# A nanobody against the helical face of a bacterial four-helix bundle protein

The target was a bacterial four-helix bundle protein, and its site posed a problem of mixed chemistry. Small aliphatic side chains and aromatic rings lay along the helices, interspersed with acids and lysines. A binder had to cover the nonpolar surface while leaving the charged groups either solvated or paired.

Target sequence: MNTVRSYKDLIVWQKSIDLVVLVYAATKQFPSDERFGLSSQMQRASVSIAANIAEGHGRGTRSDYAHFLDMANGSVAEVETILTIARKLSHCSSEQCSTIEKQLSEIGKMLGVLRAKLRPRA

Starting nanobody (VHH): QVQLVESGGGLVQAGGSLRLSCAASGSISSIIFMGWYRQAPGKERELVAAITSYSGSTYYADSVKGRFTISRDNAKNTVYLQMNSLKPEDTAVYYCAALDLSTRQEYWGQGTQVTVSS

In silico complex, binder last:
Amino acid sequence: MNTVRSYKDLIVWQKSIDLVVLVYAATKQFPSDERFGLSSQMQRASVSIAANIAEGHGRGTRSDYAHFLDMANGSVAEVETILTIARKLSHCSSEQCSTIEKQLSEIGKMLGVLRAKLRPRA
Amino acid sequence: QVQLVESGGGLVQAGGSLRLSCAASGSISSIIFMGWYRQAPGKERELVAAITSYSGSTYYADSVKGRFTISRDNAKNTVYLQMNSLKPEDTAVYYCAALDLSTRQEYWGQGTQVTVSS
Repeated sequence: MNTVRSYKDLIVWQKSIDLVVLVYAATKQFPSDERFGLSSQMQRASVSIAANIAEGHGRGTRSDYAHFLDMANGSVAEVETILTIARKLSHCSSEQCSTIEKQLSEIGKMLGVLRAKLRPRA
Repeated sequence: QVQLVESGGGLVQAGGSLRLSCAASGSISSIIFMGWYRQAPGKERELVAAITSYSGSTYYADSVKGRFTISRDNAKNTVYLQMNSLKPEDTAVYYCAALDLSTRQEYWGQGTQVTVSS
């Protein structure tokens, strides 16, 4: 079994970067009224997923790593919420929304698996 | 900071091809993707293609899939957009952009005009 040497080798991090691209593609199509609202909030939340995974991986303890993964998972929920709002406002196409939703679900599942590995033993 | 220098825009007939180039310089180690946006008159900016730094994974807007190809030359820190089978609808100002993870900022080129005549 290969040891992960950098956060860039983590599949969940790689998928979170792919998600950021999808979010930027979708939010640039939002009405200009959203420039400093939903577009900005969704972009920041998506980048936070990747940033928190990377920061946690660099930490020296399992407790710190788990803390940053919990924050990444919170950012997943934030993106999900903003996506739900954007869909109800018809800011993105059904196809774009579904693609982002699928990526968020996969990332969330991977974060859950990784987080479970960091639970205290005993 | 990141500086982006674009080249390759111009006038071309429908069905023709153009290749855009975008060279990146400065503090580029934290860039997570580079891409090309376009903005036609009266329309919002659209991300048409992007390429990630970690593996070269690509994104294409549906309107350009199969016609545009994004690629990267790591030695030159340059991203290319090969635009084939151009249509009048592709007429726009094309902007190179890069997203930096550490600053969470997008950096932009000056834009280059692409005009496709029918």

All structures and binding changes described here were computed predictions, not experimental observations. Numbering runs sequentially along each chain and follows no antibody scheme. Each trial introduced two replacements into the reference, meaning the best design up to that point.

## The CDR loops across the helices

Against the target, Phe33Leu/Leu101Phe made for a far worse predicted binder than the starting design. Binder Phe33 in CDR1 had rested on target Val21 and Tyr24, and binder Leu101 in CDR3 on target Ala51. The variant could not be placed reliably, so its contacts offered no explanation.

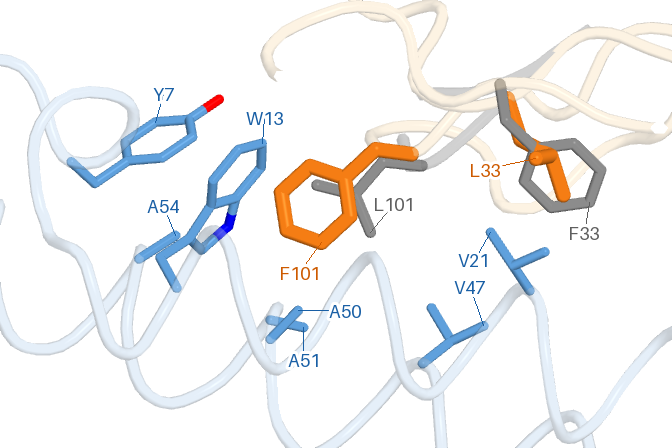
Phe33Leu/Leu101Phe near target Trp13, Val21 and Ala51, with old side chains in gray, new ones in orange and target residues in blue. The close-ups each come from a single predicted structure, whose polar contacts are dashed; the text follows the consensus of the predictions, so the two can differ.

For Leu99Phe/Arg104Ser, the model expected binding to fall steeply. In CDR3, Phe99 kept target Tyr24 and reached Val47, but Ser104 only grazed Val47 and lacked the arginine's hydrogen bond to target Ser48. Binder Phe33 also lost Tyr24. The serine was probably too short, and the new ring may have crowded Phe33.

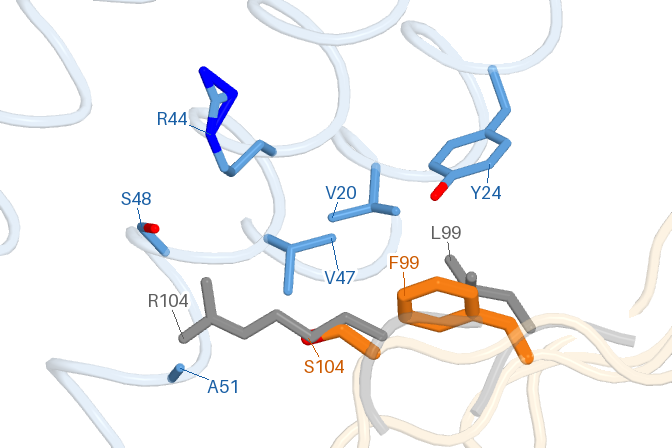
Leu99Phe/Arg104Ser beside target Tyr24, Val47 and Ser48.

With Tyr54Phe/Leu99Arg introduced, predicted affinity fell sharply, and no dependable pose emerged. In CDR2, Tyr54 had lain against target Trp13, Gln14 and Ile17 and hydrogen-bonded to Asp18. Removing its hydroxyl could have been costly, as could putting a charge where binder Leu99 had met target Tyr24.

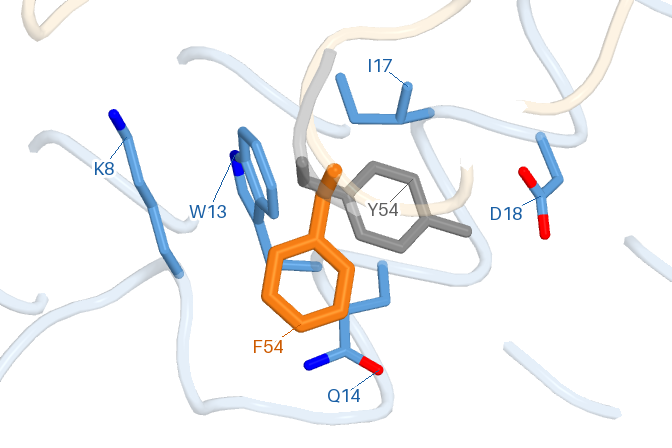
Tyr54Phe among target Trp13, Gln14, Ile17 and Asp18.

The next trial was Ile32Ser/Tyr59Lys. Relative to the reference, computed affinity was greatly lowered. Ile32 in CDR1 had covered target Ile17, and Tyr59 in CDR2 had spanned target Val21, Leu22 and Ala25. The new pose was uncertain, but both replacements offered polar groups to nonpolar surface, a likely mismatch.

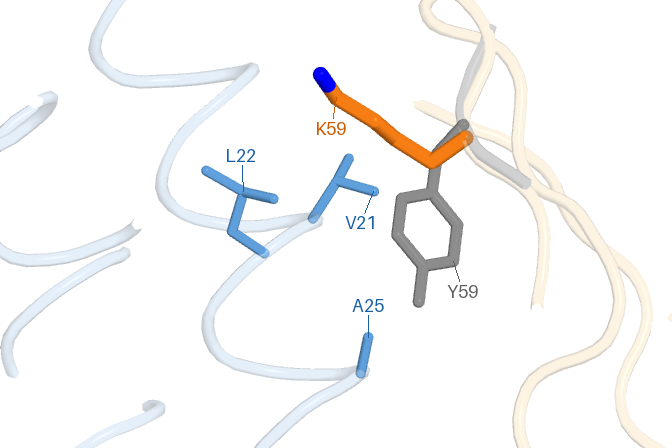
Tyr59Lys next to target Val21, Leu22 and Ala25.

As for Tyr54Val/Leu101Tyr, predicted binding went down. Binder Val54 touched target Lys8 and Trp13 but gave up Gln14, Ile17 and the hydrogen bond to Asp18, which now paired with binder Ser57. Binder Tyr101, like the leucine, met only target Ala51, so its extra bulk apparently offered little compensation.

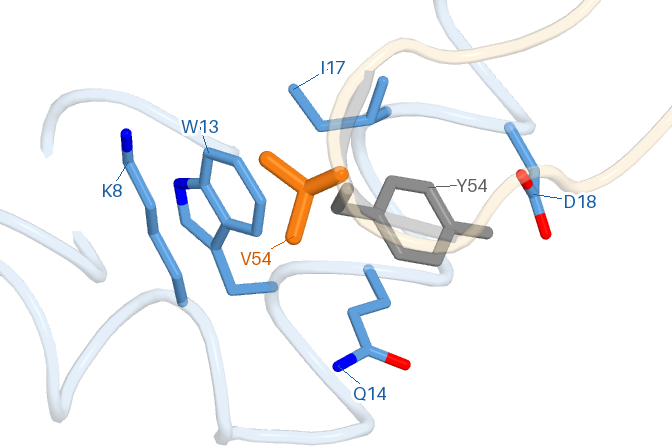
Tyr54Val with target Lys8, Trp13 and Asp18.

## The charged residues of the site

Against the target, Ser57Lys/Glu106Leu made for a better predicted binder, which became the reference. In CDR2, Ser57 had scarcely reached target Asp18, whereas Lys57 lay against it and formed a salt bridge. In CDR3, Leu106 kept the glutamate's contact with target Tyr24 but gave up its salt bridge to Lys28. The backbone of binder Ser29 gained a hydrogen bond to target Lys8, and binder Leu101 gained target Ala50. The new charge pair or a more nonpolar neighbor for Tyr24 could have helped, but this trial did not separate them.

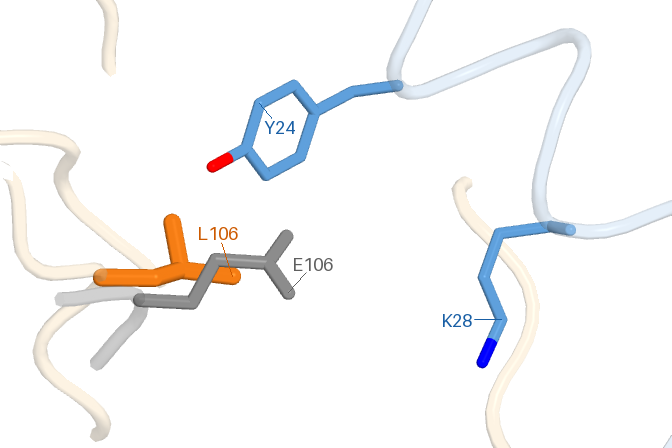
Glu106Leu beside target Tyr24 and Lys28.

## The surface around target Trp13 and Ala51

For Tyr54Leu/Leu101Val, the model expected a large fall in binding. Binder Leu54 touched target Lys8 and Gln14, losing the tyrosine's hold on Trp13, Ile17 and Asp18. Binder Val101 kept target Ala50 and Ala51 but lost Trp13, which Leu101 reached in this reference. Although binder Leu47 gained target Tyr24, both smaller side chains had withdrawn from the tryptophan, a plausible cost.

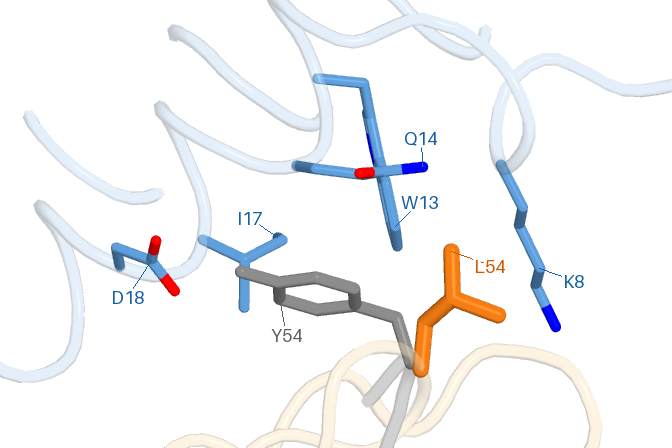
Tyr54Leu near target Lys8, Trp13, Gln14 and Asp18.

With Phe33Leu/Leu101Lys introduced, modelled affinity fell steeply, and the binder had no trustworthy placement. The pair removed a ring from target Val20, Val21 and Tyr24 and put a charge at the position facing target Trp13, Ala50 and Ala51. That patch offered no acid to offset the cost of burying a lysine.

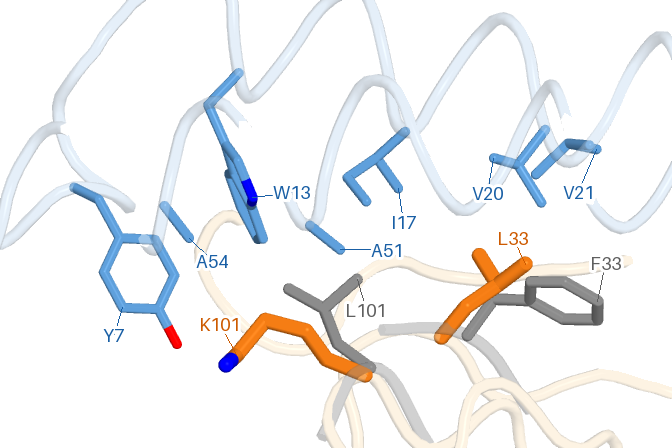
Phe33Leu/Leu101Lys with target Trp13, Val20, Val21 and Ala51.

Leu99Ile/Leu101Phe came next. Relative to the reference, predicted affinity was much lowered. Binder Leu99 had leaned on target Tyr24, and binder Leu101 on the patch by target Trp13. Isoleucine branches closer to the backbone and phenylalanine needs more room, but without a reliable pose neither could be blamed.

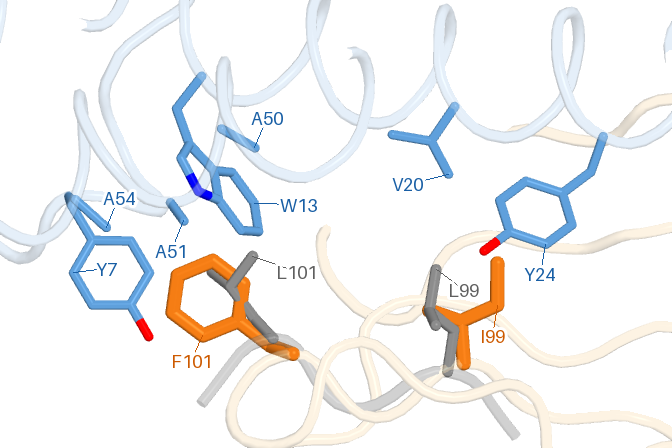
Leu99Ile/Leu101Phe among target Trp13, Tyr24, Ala50 and Ala51.

In the case of Tyr54Asp/Leu101Trp, predicted binding went far down. The complex was too uncertain to yield contacts. Binder Asp54 may have repelled target Asp18, the tyrosine's former partner, and tryptophan may have been too large for the space the leucine had occupied.

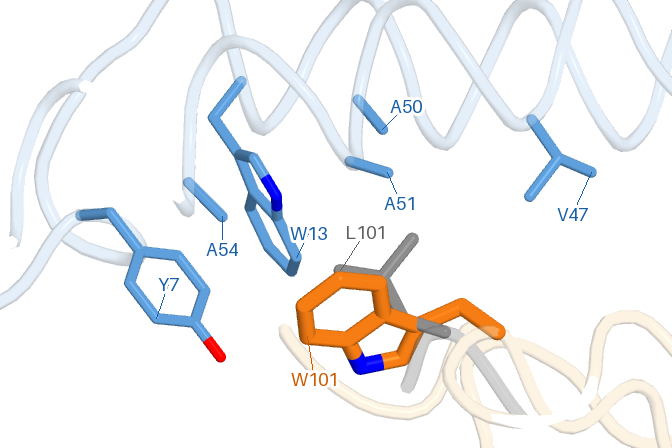
Leu101Trp near target Tyr7, Trp13, Ala50 and Ala51.

Against the target, Lys57Ser/Leu101Phe made for a better binder in the prediction, and it became the reference, with Leu106 carried along. Binder Phe101 kept target Trp13, Ala50 and Ala51 and added Tyr7, Val47 and Ala54. The restored Ser57 held target Asp18 by a hydrogen bond in place of the salt bridge. Binder Tyr54 gained target Lys8 but lost Ile17 and its bond to Asp18, while binder Ser29 lost its backbone bond to Lys8.

Small alanines flanked by aromatic residues plausibly left room for a flat, nonpolar ring. Since Phe101 had also appeared in two large losses, its value seemed to depend on the surrounding binder residues, here including Phe33, Ser57 and Leu99.

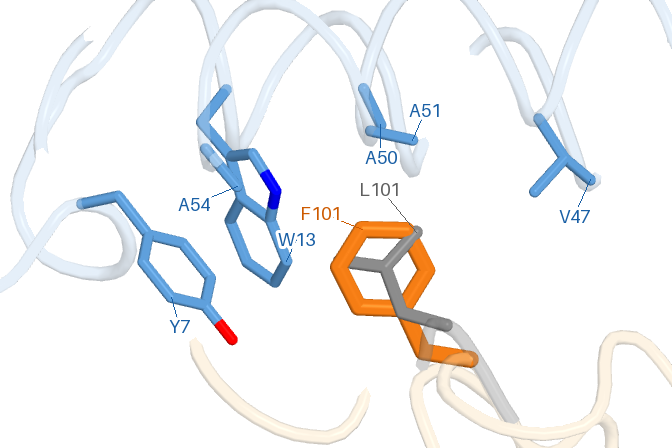
Leu101Phe amid target Tyr7, Trp13, Val47, Ala50, Ala51 and Ala54.

## The Val21 to Ala25 stretch and the Val47 helix of the target

For Tyr59Phe/Leu106Trp, the model expected binding to fall a long way. The binder shifted, with Phe59 leaving target Val21 and reaching Ala26, Gln96 and Thr99, while Trp106 touched target Lys28 as well as Tyr24. New framework hydrogen bonds formed, but binder Ile32, Phe33 and Thr52 lost target Trp13, Tyr24 and Ile17, respectively. Gains at the edge apparently did not repay losses at the center.

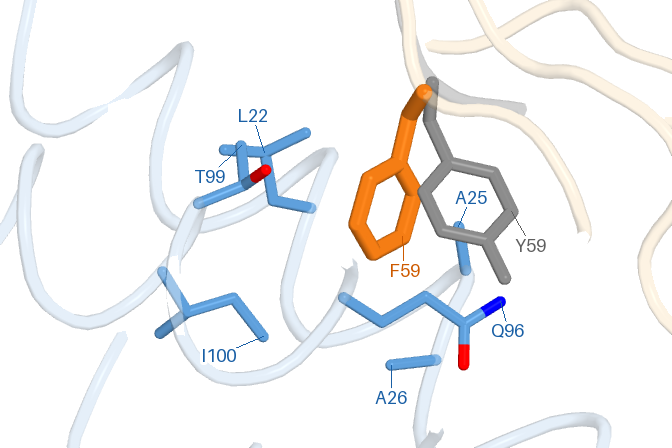
Tyr59Phe near target Leu22, Ala25, Ala26, Gln96 and Thr99, with the old binder laid onto the new pose.

With Phe101Ile/Arg104Lys introduced, computed affinity fell. Binder Lys104 preserved the arginine's contact with target Val47 and its hydrogen bond to Ser48. Binder Ile101, however, retained only target Ala50 and Ala51, and binder Ile32 lost target Trp13. The missing ring was the likelier cause, although it was not tested alone.

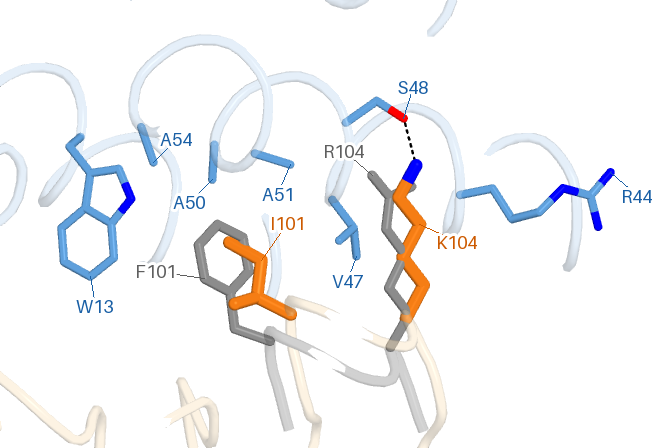
Phe101Ile/Arg104Lys with target Trp13, Val47, Ser48, Ala50 and Ala51.

Leu99Phe/Arg104Ile followed. Relative to the reference, expected affinity was sharply lowered. Binder Ile104 still met target Val47, but its side chain could not hydrogen-bond to Ser48. Binder Phe99 stayed on target Tyr24, and binder Phe33 again lost that contact, suggesting that the two rings competed for the same tyrosine.

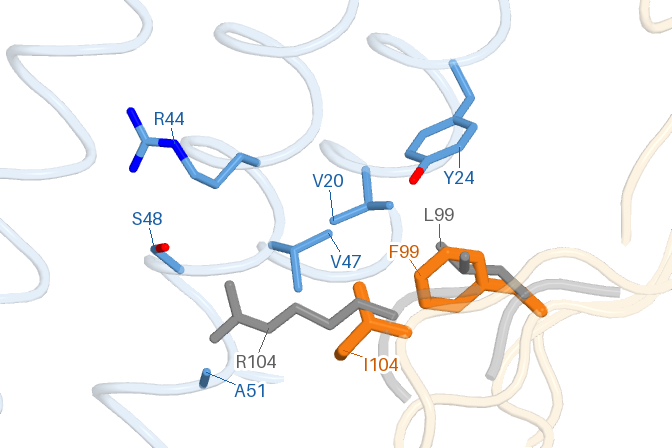
Leu99Phe/Arg104Ile beside target Tyr24, Val47 and Ser48.

As for Phe33Leu/Ser57Asp, modelled binding went down. Neither new residue made a lasting contact, whereas Phe33 had covered target Val20, Val21 and Tyr24 and Ser57 had bonded to target Asp18. The pose moved, bringing binder Met34 onto Val21 and Tyr24 while binder Ile32, Thr52 and Tyr54 lost contacts. Reduced packing and repulsion between the aspartates were both plausible causes.

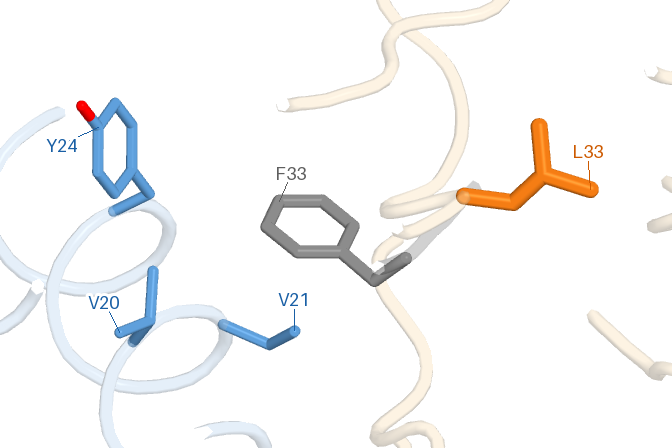
Phe33Leu near target Val20, Val21 and Tyr24.

Against the target, Phe33Trp/Tyr59Gln made for a much worse predicted binder. Despite its size, binder Trp33 kept only target Val21 and Tyr24, losing Val20. Binder Gln59 hydrogen-bonded to the backbone of target Asp18 and retained Val21 and Leu22, but lost Ala25. The added bond seemed a poor exchange for nonpolar coverage.

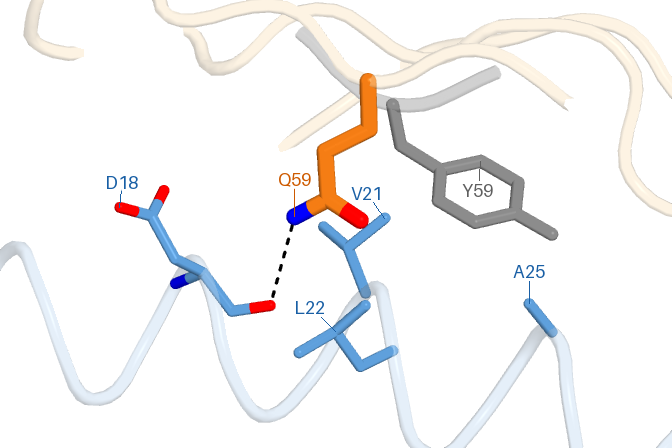
Tyr59Gln with target Asp18, Val21, Leu22 and Ala25.

For Ala50Arg/Phe101Ala, the model expected a severe fall in binding. The binder's own Ala50, in CDR2, had only brushed target Val21, while Phe101 had filled the patch by target Trp13. No credible pose was found. A long charged chain beside valine and a methyl group in place of the ring could each have hurt.

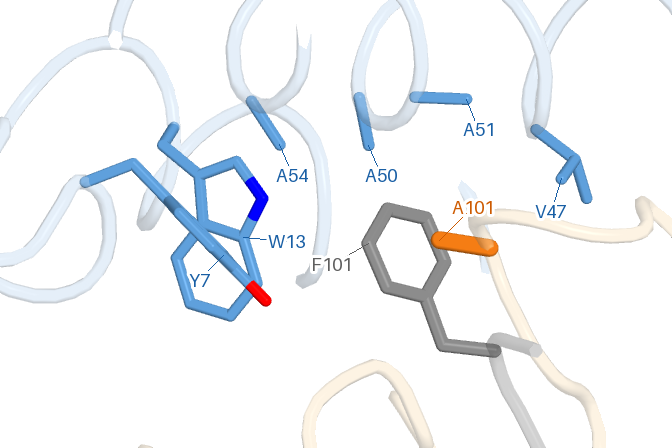
Phe101Ala among target Tyr7, Trp13, Val47 and Ala51.

In the case of Ser29Pro/Tyr59Phe, predicted binding went down steeply. In CDR1, Pro29 made a backbone hydrogen bond to target Lys8, which the serine had hardly touched. Binder Phe59 kept target Val21 and Ala25 but lost Leu22. These modest changes did not explain so large a drop, though proline may have constrained the loop or the tyrosine hydroxyl may have mattered.

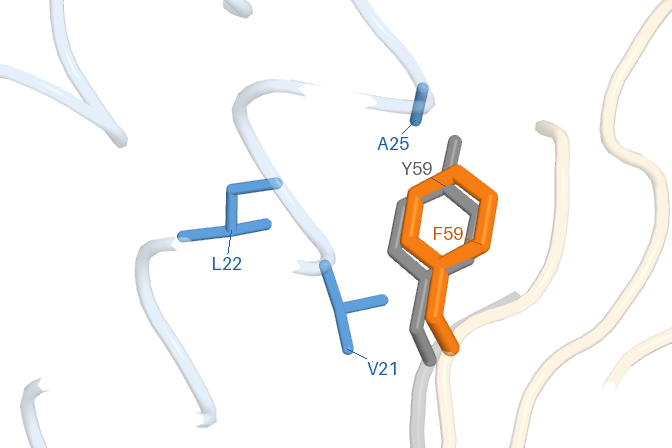
Tyr59Phe beside target Val21, Leu22 and Ala25.

## The interface as a whole

The best design came from the Lys57Ser/Leu101Phe trial. Because position 57 had returned to serine, it differed from the start only by Leu101Phe/Glu106Leu. It was predicted to bind far better than the starting nanobody, with a confidently modelled interface.

Final sequence: QVQLVESGGGLVQAGGSLRLSCAASGSISSIIFMGWYRQAPGKERELVAAITSYSGSTYYADSVKGRFTISRDNAKNTVYLQMNSLKPEDTAVYYCAALDFSTRQLYWGQGTQVTVSS

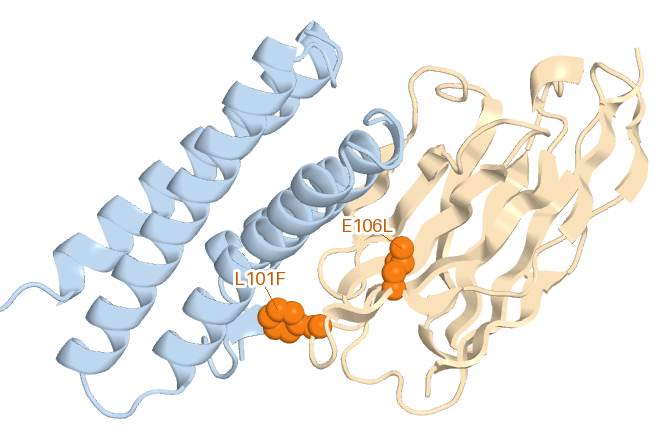
The whole final complex, with the target in pale blue, the binder in pale orange and the Leu101Phe/Glu106Leu side chains as orange spheres.

The predictions favored closely fitted nonpolar side chains on two parts of the target. On the patch formed by Tyr7, Trp13, Val47, Ala50, Ala51 and Ala54, they favored phenylalanine at binder position 101. On the stretch from Val20 to Ala25, they favored binder Phe33 and Tyr59, with leucines at 99 and 106 against target Tyr24. Binder Ile32 covered target Trp13 and Ile17 between these areas.

Among polar contacts, the favored design paired binder Ser57 with target Asp18 and used the long donor Arg104 to reach target Ser48. It needed neither of the salt bridges seen along the way. It also retained Tyr54, whose replacement always accompanied a predicted loss. Binder Asp62 remained near target Glu95, a possible repulsion that went untested.

Because replacements came in pairs, the warnings about single positions remained inferences. The predictions disfavored designs that altered binder Phe33, Tyr59 or Leu99, placed an acid near target Asp18, removed the hydrogen bond donor at 104, or gave position 101 a small, charged or oversized side chain.